Substitutions in an antibody Fv directed at a DUF4279 protein

The target is a DUF4279 domain-containing protein from Deinococcus.

Target sequence: MTEEAPENGTEPRLRVYLSIRGDFDPLAFSVTVGLSGDWTMRRGEHNPARGVPRCDAWAIEVAERHSYDVEAMVEELLMRLTGHEDRIAATVRAWDLDASLIIVAYWNIEESSSPALGLSTEQMACLARLGAVLDVDLYARCSDCK

Starting Fv, numbered sequentially along each chain: VH: EVQLQESGPSLVKPSQTLSLTCSVTGDSVTNQPWSWIRKFPGNKLEYMGYIKSDGDTKYHPSLKSRISITRDTSKNQYYLQLNSVTTEDTATYYCASSNDFVWGAGTTVTVSS VL: DIVLTQSPATLSVTPGDSVSLSCRASQSVYKNLHWYQQKSHESPRLLIKYSDERASGIPSRFSGSGSGTDFTLSINSVETEDFGMYFCQQDFLRPSTFGGGTKLEIK

A model of the two together, with the target as the first chain:
């Protein structure tokens, strides 16, 4: 295997997470859907990484790593949801919540293209089943810019 | 620790408006949904409705035309108003937190001439 | 509205008996079903949350089970302090609903 281990600041870097947001108790969400979030946020409570949140949140995350392969990272995330999808979808509807699959990408602007953002038809069907929108946050960097 | 206390009249005449106050300590009235629940003679419980963190309300369909739940964030209180009461509204009224499963002590309201 | 049907309506037992109380929902509430005890002149006390999680300070003789539509509260070796009313509540669909209650009384 010739792959290098990713490290912070090594580009391109990808992070993928499913975010459930709204006015709810994230611990109750975990119990209802039978799956604990990787992280949660409560409205009005200080979060060291994000300040004071304006809504509650529950999330499942594939942690940031050096990769060009969005499809593989999305697959890793969706595999964790196996067996829980219908409960997640039903709870999101019943509690009037917003579900998003979020892809965060950093890459060097001096390259001609970003990572490929292709999803399989099975992955798109899963997002539709969850009632999740796709949201992509792209951050271009420039090594020679000041 | 969340604590709730109901206050208001114990006797209301038919056709009048029932007004109750819930005083909340240990959490902000804006940080979770806050509920009104009543218990009729004969031990039947009815979830009357709640006020969400953003101030929107949800009401039991049978009460929707007569009920109002409001709040005062500066006093950390929320309120029940039930219009046009009848003797069928005689009950013990509770305020409750949805997220902490905590109930107030309850206040018994009799609707009688 | 989700209707919760509790049975039996009344359960007469001798201290030391073990009992089961039933709550059946008209549609799935997953695990969002809670059990309360209410003694005369007191507010409801949470016993079990999310079908099977005992609330803080509740004795181990109380346990809950079930998911979906069928739920059970079990009391092993009833003590004299356990007599009173028992209610189930669902909070999956809002606004929440309650069962009609089961009265646990001394035989």
């Amino acid at each position: 295997m010739t792959e290098e281990a990713p490290e912070n600041g090594t580009e391109p870097r990808l992070r993928v997470y499913l975010s459930i947001r709204g006015d709810f108790d994230p611990l109750a969400f975990s119990v209802t859907v039978g799956l604990s979030g990787d992280w949660t946020m409560r409205r009005g409570e200080h979060n060291p990484a994000r300040g004071v949140p304006r809504c509650d949140a529950w999330a499942i995350e594939v942690a940031e790593r050096h990769s060009y392969d969005v499809e593989a990272m999305v697959e890793e995330l969706l595999m964790r949801l196996t067996g829980h999808e219908d409960r997640i979808a039903a709870t999101v509807r019943a509690w009037d919540l917003d579900a998003s699959l979020i892809i965060v990408a950093y890459w060097n602007i001096e390259e001609s293209s970003s990572p490929a953002l292709g999803l399989s038809t099975e992955q798109m069907a899963c997002l539709a089943r969850l009632g999740a929108v796709l949201d992509v946050d792209l951050y271009a960097r420039c090594s020679d810019c000041k | 620790e969340v604590q709730l206390q109901e206050s208001g009249p114990s006797l209301v005449k038919p056709s009048q408006t029932l007004s109750l106050t819930c005083s909340v300590t240990g959490d902000s009235v804006t940080n979770q949904p806050w509920s009104w629940i009543r218990k009729f003679p004969g031990n039947k419980l009815e979830y009357m409705g709640y006020i969400k963190s953003d101030g929107d309300t949800k009401y039991h369909p049978s009460l929707k035309s007569r009920i109002s739940i409001t709040r005062d964030t500066s006093k950390n209180q929320y309120y029940l108003q039930l219009n046009s009461v009848t003797t069928e509204d005689t009950a013990t009224y509770y305020c409750a937190s949805s997220n902490d499963f905590v109930w107030g002590a309850g206040t018994t309201v009799t609707v009688s001439s | 509205d989700i209707v919760l049907t509790q049975s039996p309506a009344t359960l007469s037992v001798t201290p030391g008996d073990s009992v089961s109380l039933s709550c059946r929902a008209s549609q799935s509430v997953y695990k969002n079903l809670h059990w309360y005890q209410q003694k005369s002149h007191e507010s409801p006390r949470l016993l079990i949350k999310y079908s099977d999680e005992r609330a803080s300070g509740i004795p181990s003789r109380f346990s809950g089970s079930g998911s979906g539509t069928d739920f059970t509260l079990s009391i092993n070796s009833v003590e004299t302090e356990d007599f009173g009313m028992y209610f189930c509540q669902q909070d999956f669909l809002r606004p929440s609903t309650f069962g009609g209650g089961t009265k646990l009384e001394i035989k």

Every structure and outcome here comes from computational prediction, not from an assay.

1. Modeling VL Y50N + R94F suggests far poorer binding to the target. In the starting design, the first baseline, VL Y50 in CDR-L2 rests against the helical target residues A28 and V31, while VL R94 in CDR-L3 only grazes target D23. The mutant cannot be placed reliably on the target, so its contacts are unknown. A small polar asparagine probably covers the nonpolar patch poorly, but either substitution could be responsible, and neither is kept.

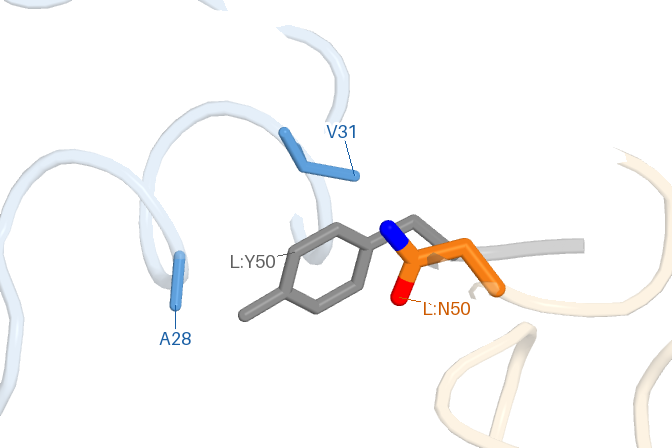
VL Y50N is shown near target A28 and V31, with the old side chain in gray, the new one in orange and target residues in blue. Each close-up shows one of several predicted models, with close polar atoms joined by dashes; the text goes by what most predictions agree on, which may be fewer bonds.

2. After VH S53A, the binder is predicted to hold the target more loosely than the baseline does. VH S53 in CDR-H2 hydrogen-bonds to the target loop residue D23, including through the backbone, and lies against target R43. Alanine makes no consistent contact. Since it lacks only the hydroxyl, that group probably helps seat CDR-H2 on these charged loops. Serine stays.

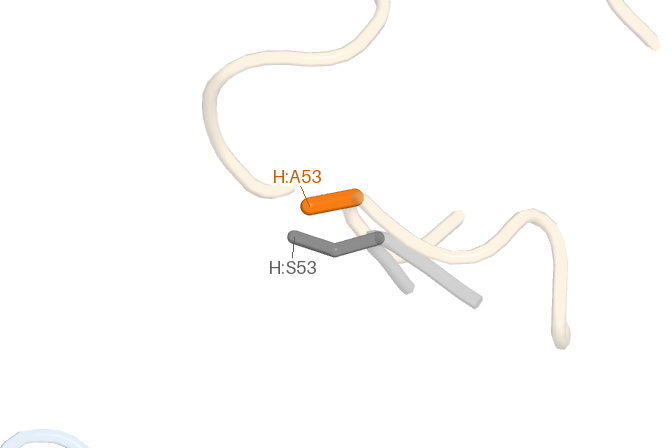
VH S53A is shown with the old binder laid onto the new pose and no target residue close enough to draw.

3. When VL Y50I is modeled, the complex is destabilized. Isoleucine meets target A28 and V31, as tyrosine does. Elsewhere, VH P33 reaches target D23, VH K52 forms a salt bridge with target D96, and VL K31 meets target V31, but VL Y30 leaves target A90 and VL L93 leaves target A94. The losses along that helix may outweigh the gains. The baseline is unchanged.

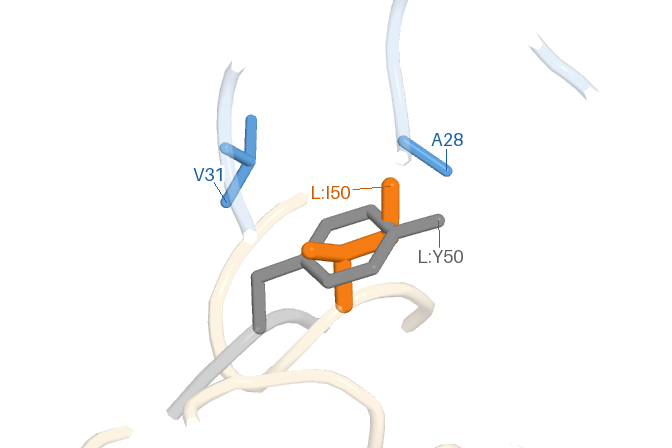
VL Y50I is shown with target A28 and V31.

4. Mutant VL Y50L is predicted to be affinity-enhancing. Leucine also covers target A28 and V31. VH K58 gains a salt bridge to target D96 and VL K31 meets target V31, while VL Y30 again leaves target A90. This time VL L93 stays on target A94. Leucine and isoleucine are similarly nonpolar, so shape probably separates them: leucine branches farther from the backbone and may fit the helix more easily. This mutant becomes the baseline.

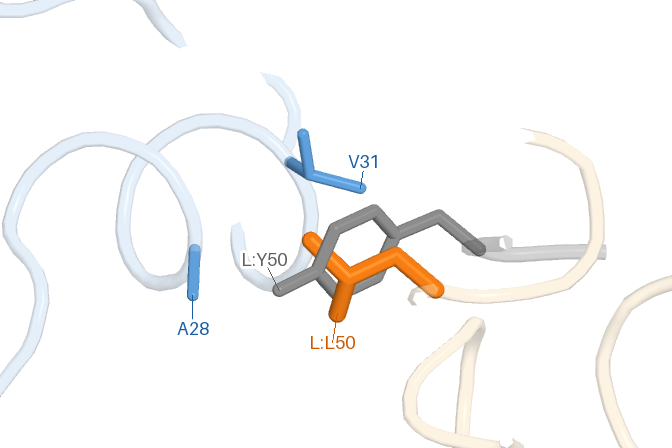
VL Y50L is shown with target A28 and V31.

5. Applied to this baseline, VL F92D + R94Y is predicted to be highly detrimental to binding. VL F92 in CDR-L3 lies across target T32, A90, T91 and A94 and makes a backbone hydrogen bond to target W95, on which VL R94 now rests. The mutant has no dependable binding mode. Aspartate would be costly to bury in place of a phenyl ring, although the pair does not separate that cost from the loss of arginine. Both substitutions are dropped.

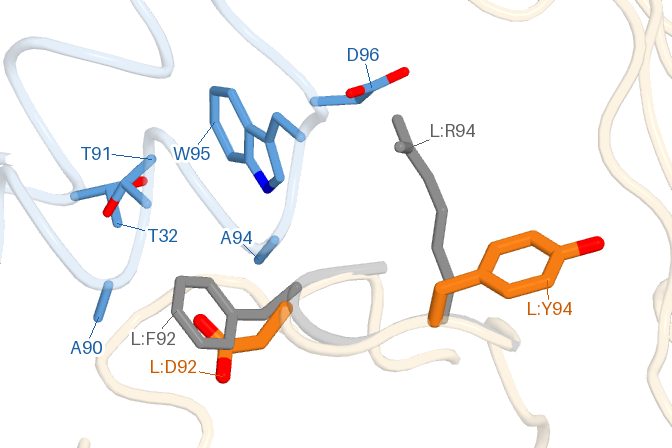
VL F92D + R94Y is overlaid on the earlier pose, with target T32, A90, T91, A94, W95 and D96.

6. With VL Y30D, the modeled binder appears to bind much less tightly. VL Y30 in CDR-L1 leans on target T32 and R87, and the mutant's position is uncertain. Aspartate could in principle pair with the arginine, but it probably lacks the reach and broad surface that let tyrosine span both residues. Tyrosine is retained.

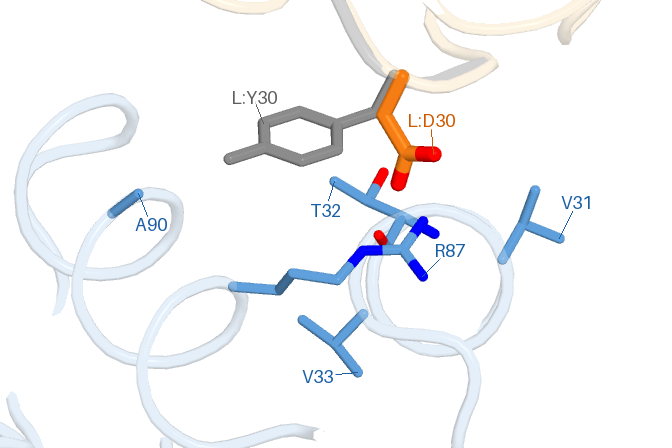
VL Y30D is overlaid on the earlier pose, with target V31, T32, V33, R87 and A90.

7. Modeling VL R94I suggests far poorer binding. Arginine lies against target W95 in the baseline, whereas isoleucine yields no trustworthy complex. A long cationic side chain can associate favorably with an indole ring, which a short branched one may be unable to reach. Replacing VL R94 alone can thus be damaging, and may have contributed in mutants 1 and 5. Arginine stays.

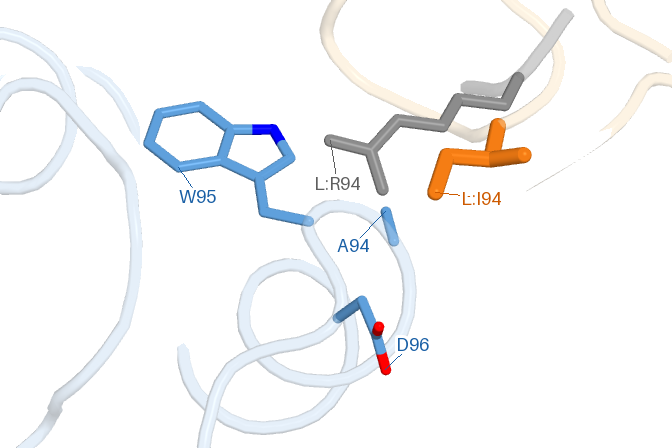
VL R94I is shown with target A94, W95 and D96.

8. After VH S53L, the binder is expected to hold the target far more loosely than the baseline does. Serine bonds to target D23 and touches target R43, but the leucine mutant finds no well-defined position. Like alanine, leucine lacks a hydroxyl, and its bulk may also crowd this polar site, which would account for the larger penalty. It is not carried forward.

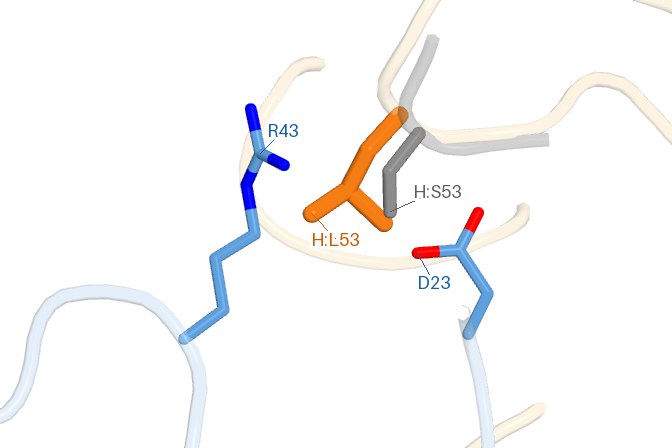
VH S53L is overlaid on the earlier pose, with target D23 and R43.

9. When VH D54S is modeled, the complex is strongly destabilized. VH D54 in CDR-H2 only brushes target D23, and the mutant cannot be positioned with confidence, so the contacts do not explain the result. The aspartate may support the shape of its own loop, and it remains in the baseline.

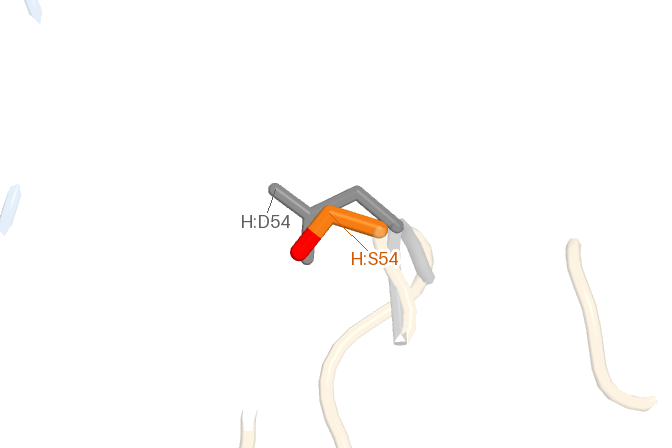
VH D54S is shown with no target residue close enough to draw.

10. Mutant VL F92M is predicted to be sharply affinity-lowering. Phenylalanine spans target T32, A90, T91 and A94, with a backbone hydrogen bond to target W95, while methionine gives no reliable arrangement. Both are hydrophobic, so the site probably also calls for the flat, rigid shape of a ring. The substitution is discarded.

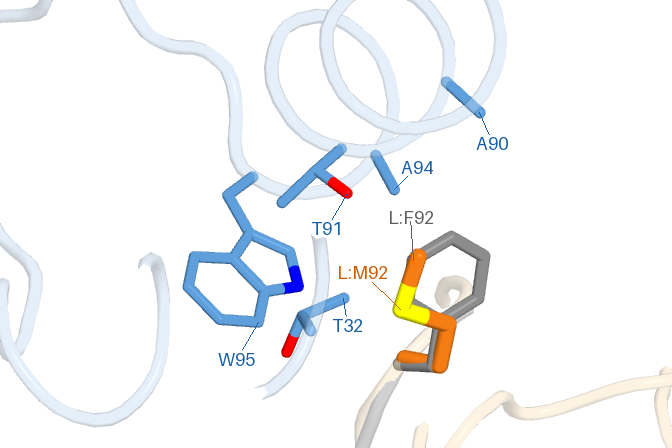
VL F92M is overlaid on the earlier pose, with target T32, A90, T91, A94 and W95.

11. Applied to the baseline, VL L50D is predicted to be severely detrimental to binding. Leucine covers target A28 and V31, and the mutant's contacts cannot be assigned. Neither target side chain can compensate a carboxylate for the water it would shed, which is a likely reason for the penalty. Leucine stays.

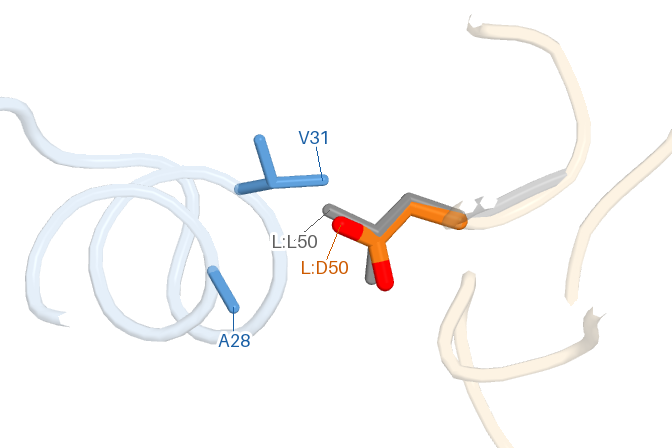
VL L50D is overlaid on the earlier pose, with target A28 and V31.

12. With VL Y30R, the binder appears in the prediction to bind far less tightly. Tyrosine contacts target T32 and R87, whereas the mutant has no settled placement. Repulsion from target R87 may contribute, but aspartate also fares badly here, so loss of the uncharged aromatic surface is the simpler inference. The baseline stands.

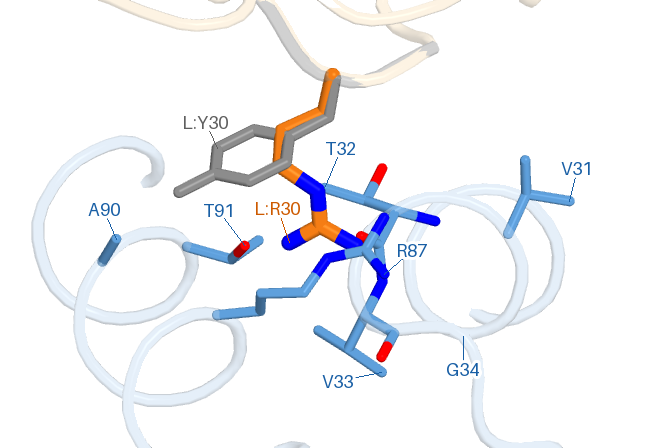
VL Y30R is overlaid on the earlier pose, with target residues including T32, R87 and A90.

13. Modeling VL E53K + D91S suggests better binding. In CDR-L2, VL E53 only skims target V31, whereas the lysine rests on target L27. In CDR-L3, VL residue 91 has marginal contact with target W95 before and after. VL L50 extends to target L27 and VH S53 gains a hydrogen bond to target R43, while VH K58 loses its salt bridge to target D96 and VL F92 leaves target A90. Fuller coverage of target L27 may help, as may removing acidic groups from the interface, but neither substitution can be credited alone. Both enter the baseline.

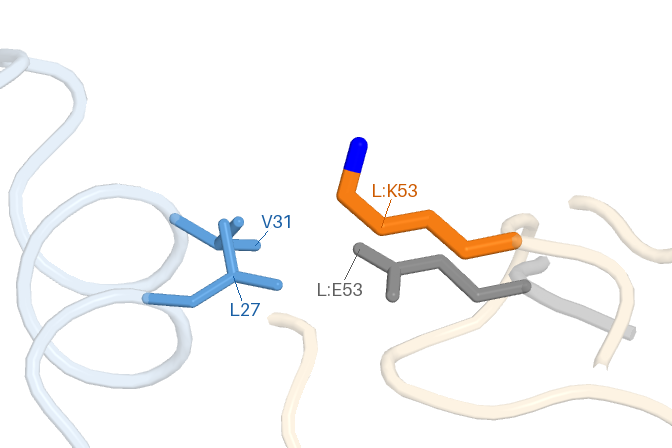
VL E53K is shown with target L27 and V31.

14. After VH P33N, the binder is predicted to hold the target about as tightly as the baseline does. VH P33 in CDR-H1 sits against target D23, which asparagine hardly reaches. VH S53 loses its hydrogen bonds to target D23, and VH K52 loses a salt bridge to target D96. The contacts do not explain why this costs so little, but they caution against treating those bonds as indispensable. Proline is kept.

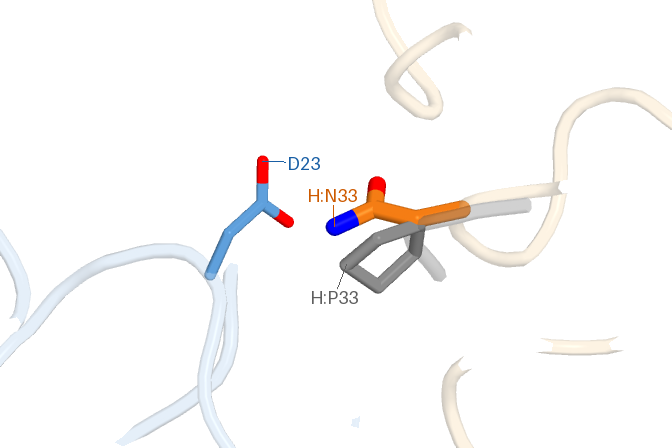
VH P33N is shown with target D23.

15. When VL F92Y is modeled, the stability of the complex is essentially unaffected. In this baseline, phenylalanine contacts target T32, T91, A94 and W95. Tyrosine keeps target T32, W95 and the backbone hydrogen bond, but gives up T91 and A94, and VL K31 leaves target V31. Set beside the methionine result, this tolerance supports a preference for an aromatic ring. Phenylalanine remains.

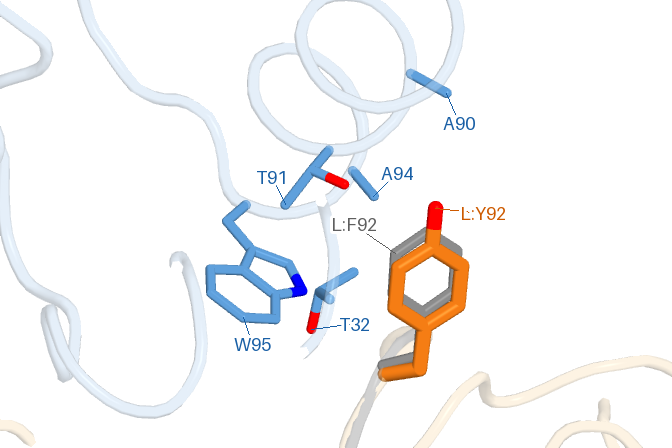
VL F92Y is shown with target T32, A90, T91, A94 and W95.

16. Mutant VH N99F is computed to be affinity-enhancing. VH N99 in CDR-H3 makes only glancing contact with the target loop residues F24, D25 and R42, whereas phenylalanine settles against F24 and D25. The larger ring probably fills space that asparagine leaves open. The gain comes despite the loss of the VH K52 salt bridge to target D96 and of the VL K53 contact with target L27. This mutant becomes the baseline.

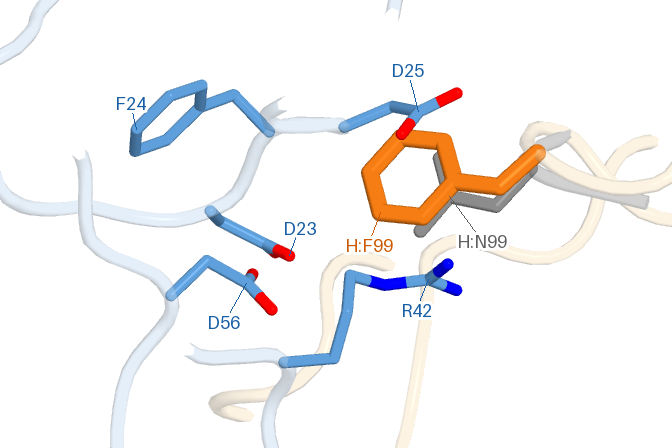
VH N99F is shown with target D23, F24, D25, R42 and D56.

17. With VL K31M, the modeled binder appears to bind about as tightly as before. Both lysine and methionine at this CDR-L1 position lie against target V31. The contact probably uses the nonpolar length of the side chain, with little role for the charge. Lysine is retained.

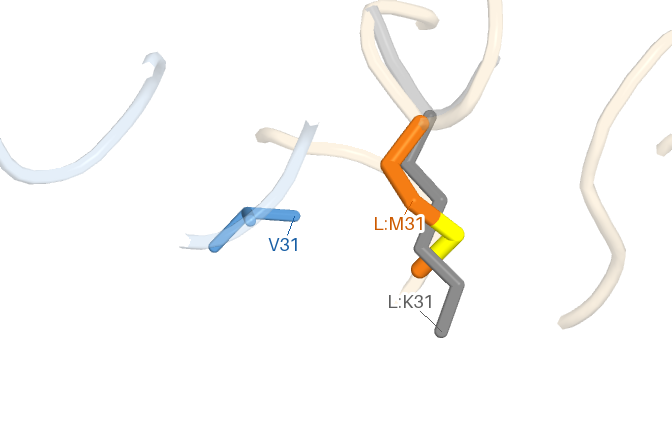
VL K31M is shown with target V31.

The best design overall is mutant 16, which carries VH N99F and VL Y50L + E53K + D91S. It is predicted to bind far better than the starting Fv, and its interface is modeled with confidence.

Final sequence: VH: EVQLQESGPSLVKPSQTLSLTCSVTGDSVTNQPWSWIRKFPGNKLEYMGYIKSDGDTKYHPSLKSRISITRDTSKNQYYLQLNSVTTEDTATYYCASSFDFVWGAGTTVTVSS VL: DIVLTQSPATLSVTPGDSVSLSCRASQSVYKNLHWYQQKSHESPRLLIKLSDKRASGIPSRFSGSGSGTDFTLSINSVETEDFGMYFCQQSFLRPSTFGGGTKLEIK

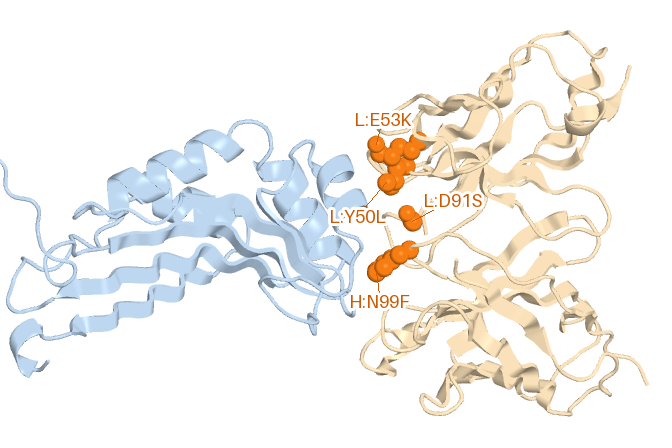
The final complex is shown with the target in pale blue, the binder in pale orange and the side chains that differ from the start as orange spheres.

Against the target's helices, the predictions favor well-fitted nonpolar and aromatic surfaces: leucine at VL 50 over target L27, A28 and V31, tyrosine at VL 30 against target T32 and R87, and phenylalanine or tyrosine at VL 92 beside target T32 and W95. VL N32 hydrogen-bonds to target T32 and VL L93 covers target A94, though neither is varied. VL K53 and S91 are favored as a pair, and VL 31 accepts lysine or methionine.

Against the target's loops, they favor a small polar serine at VH 53 beside target D23 and R43, and phenylalanine at VH 99 on target F24 and D25. VH 33 accepts proline or asparagine.

The predictions argue against either charge at VL 30, aspartate or isoleucine at VL 50, methionine at VL 92, and nonpolar replacements at VH 53. They also favor leaving VL R94 and VH D54 in place, even though neither is among the main contacts of the final complex.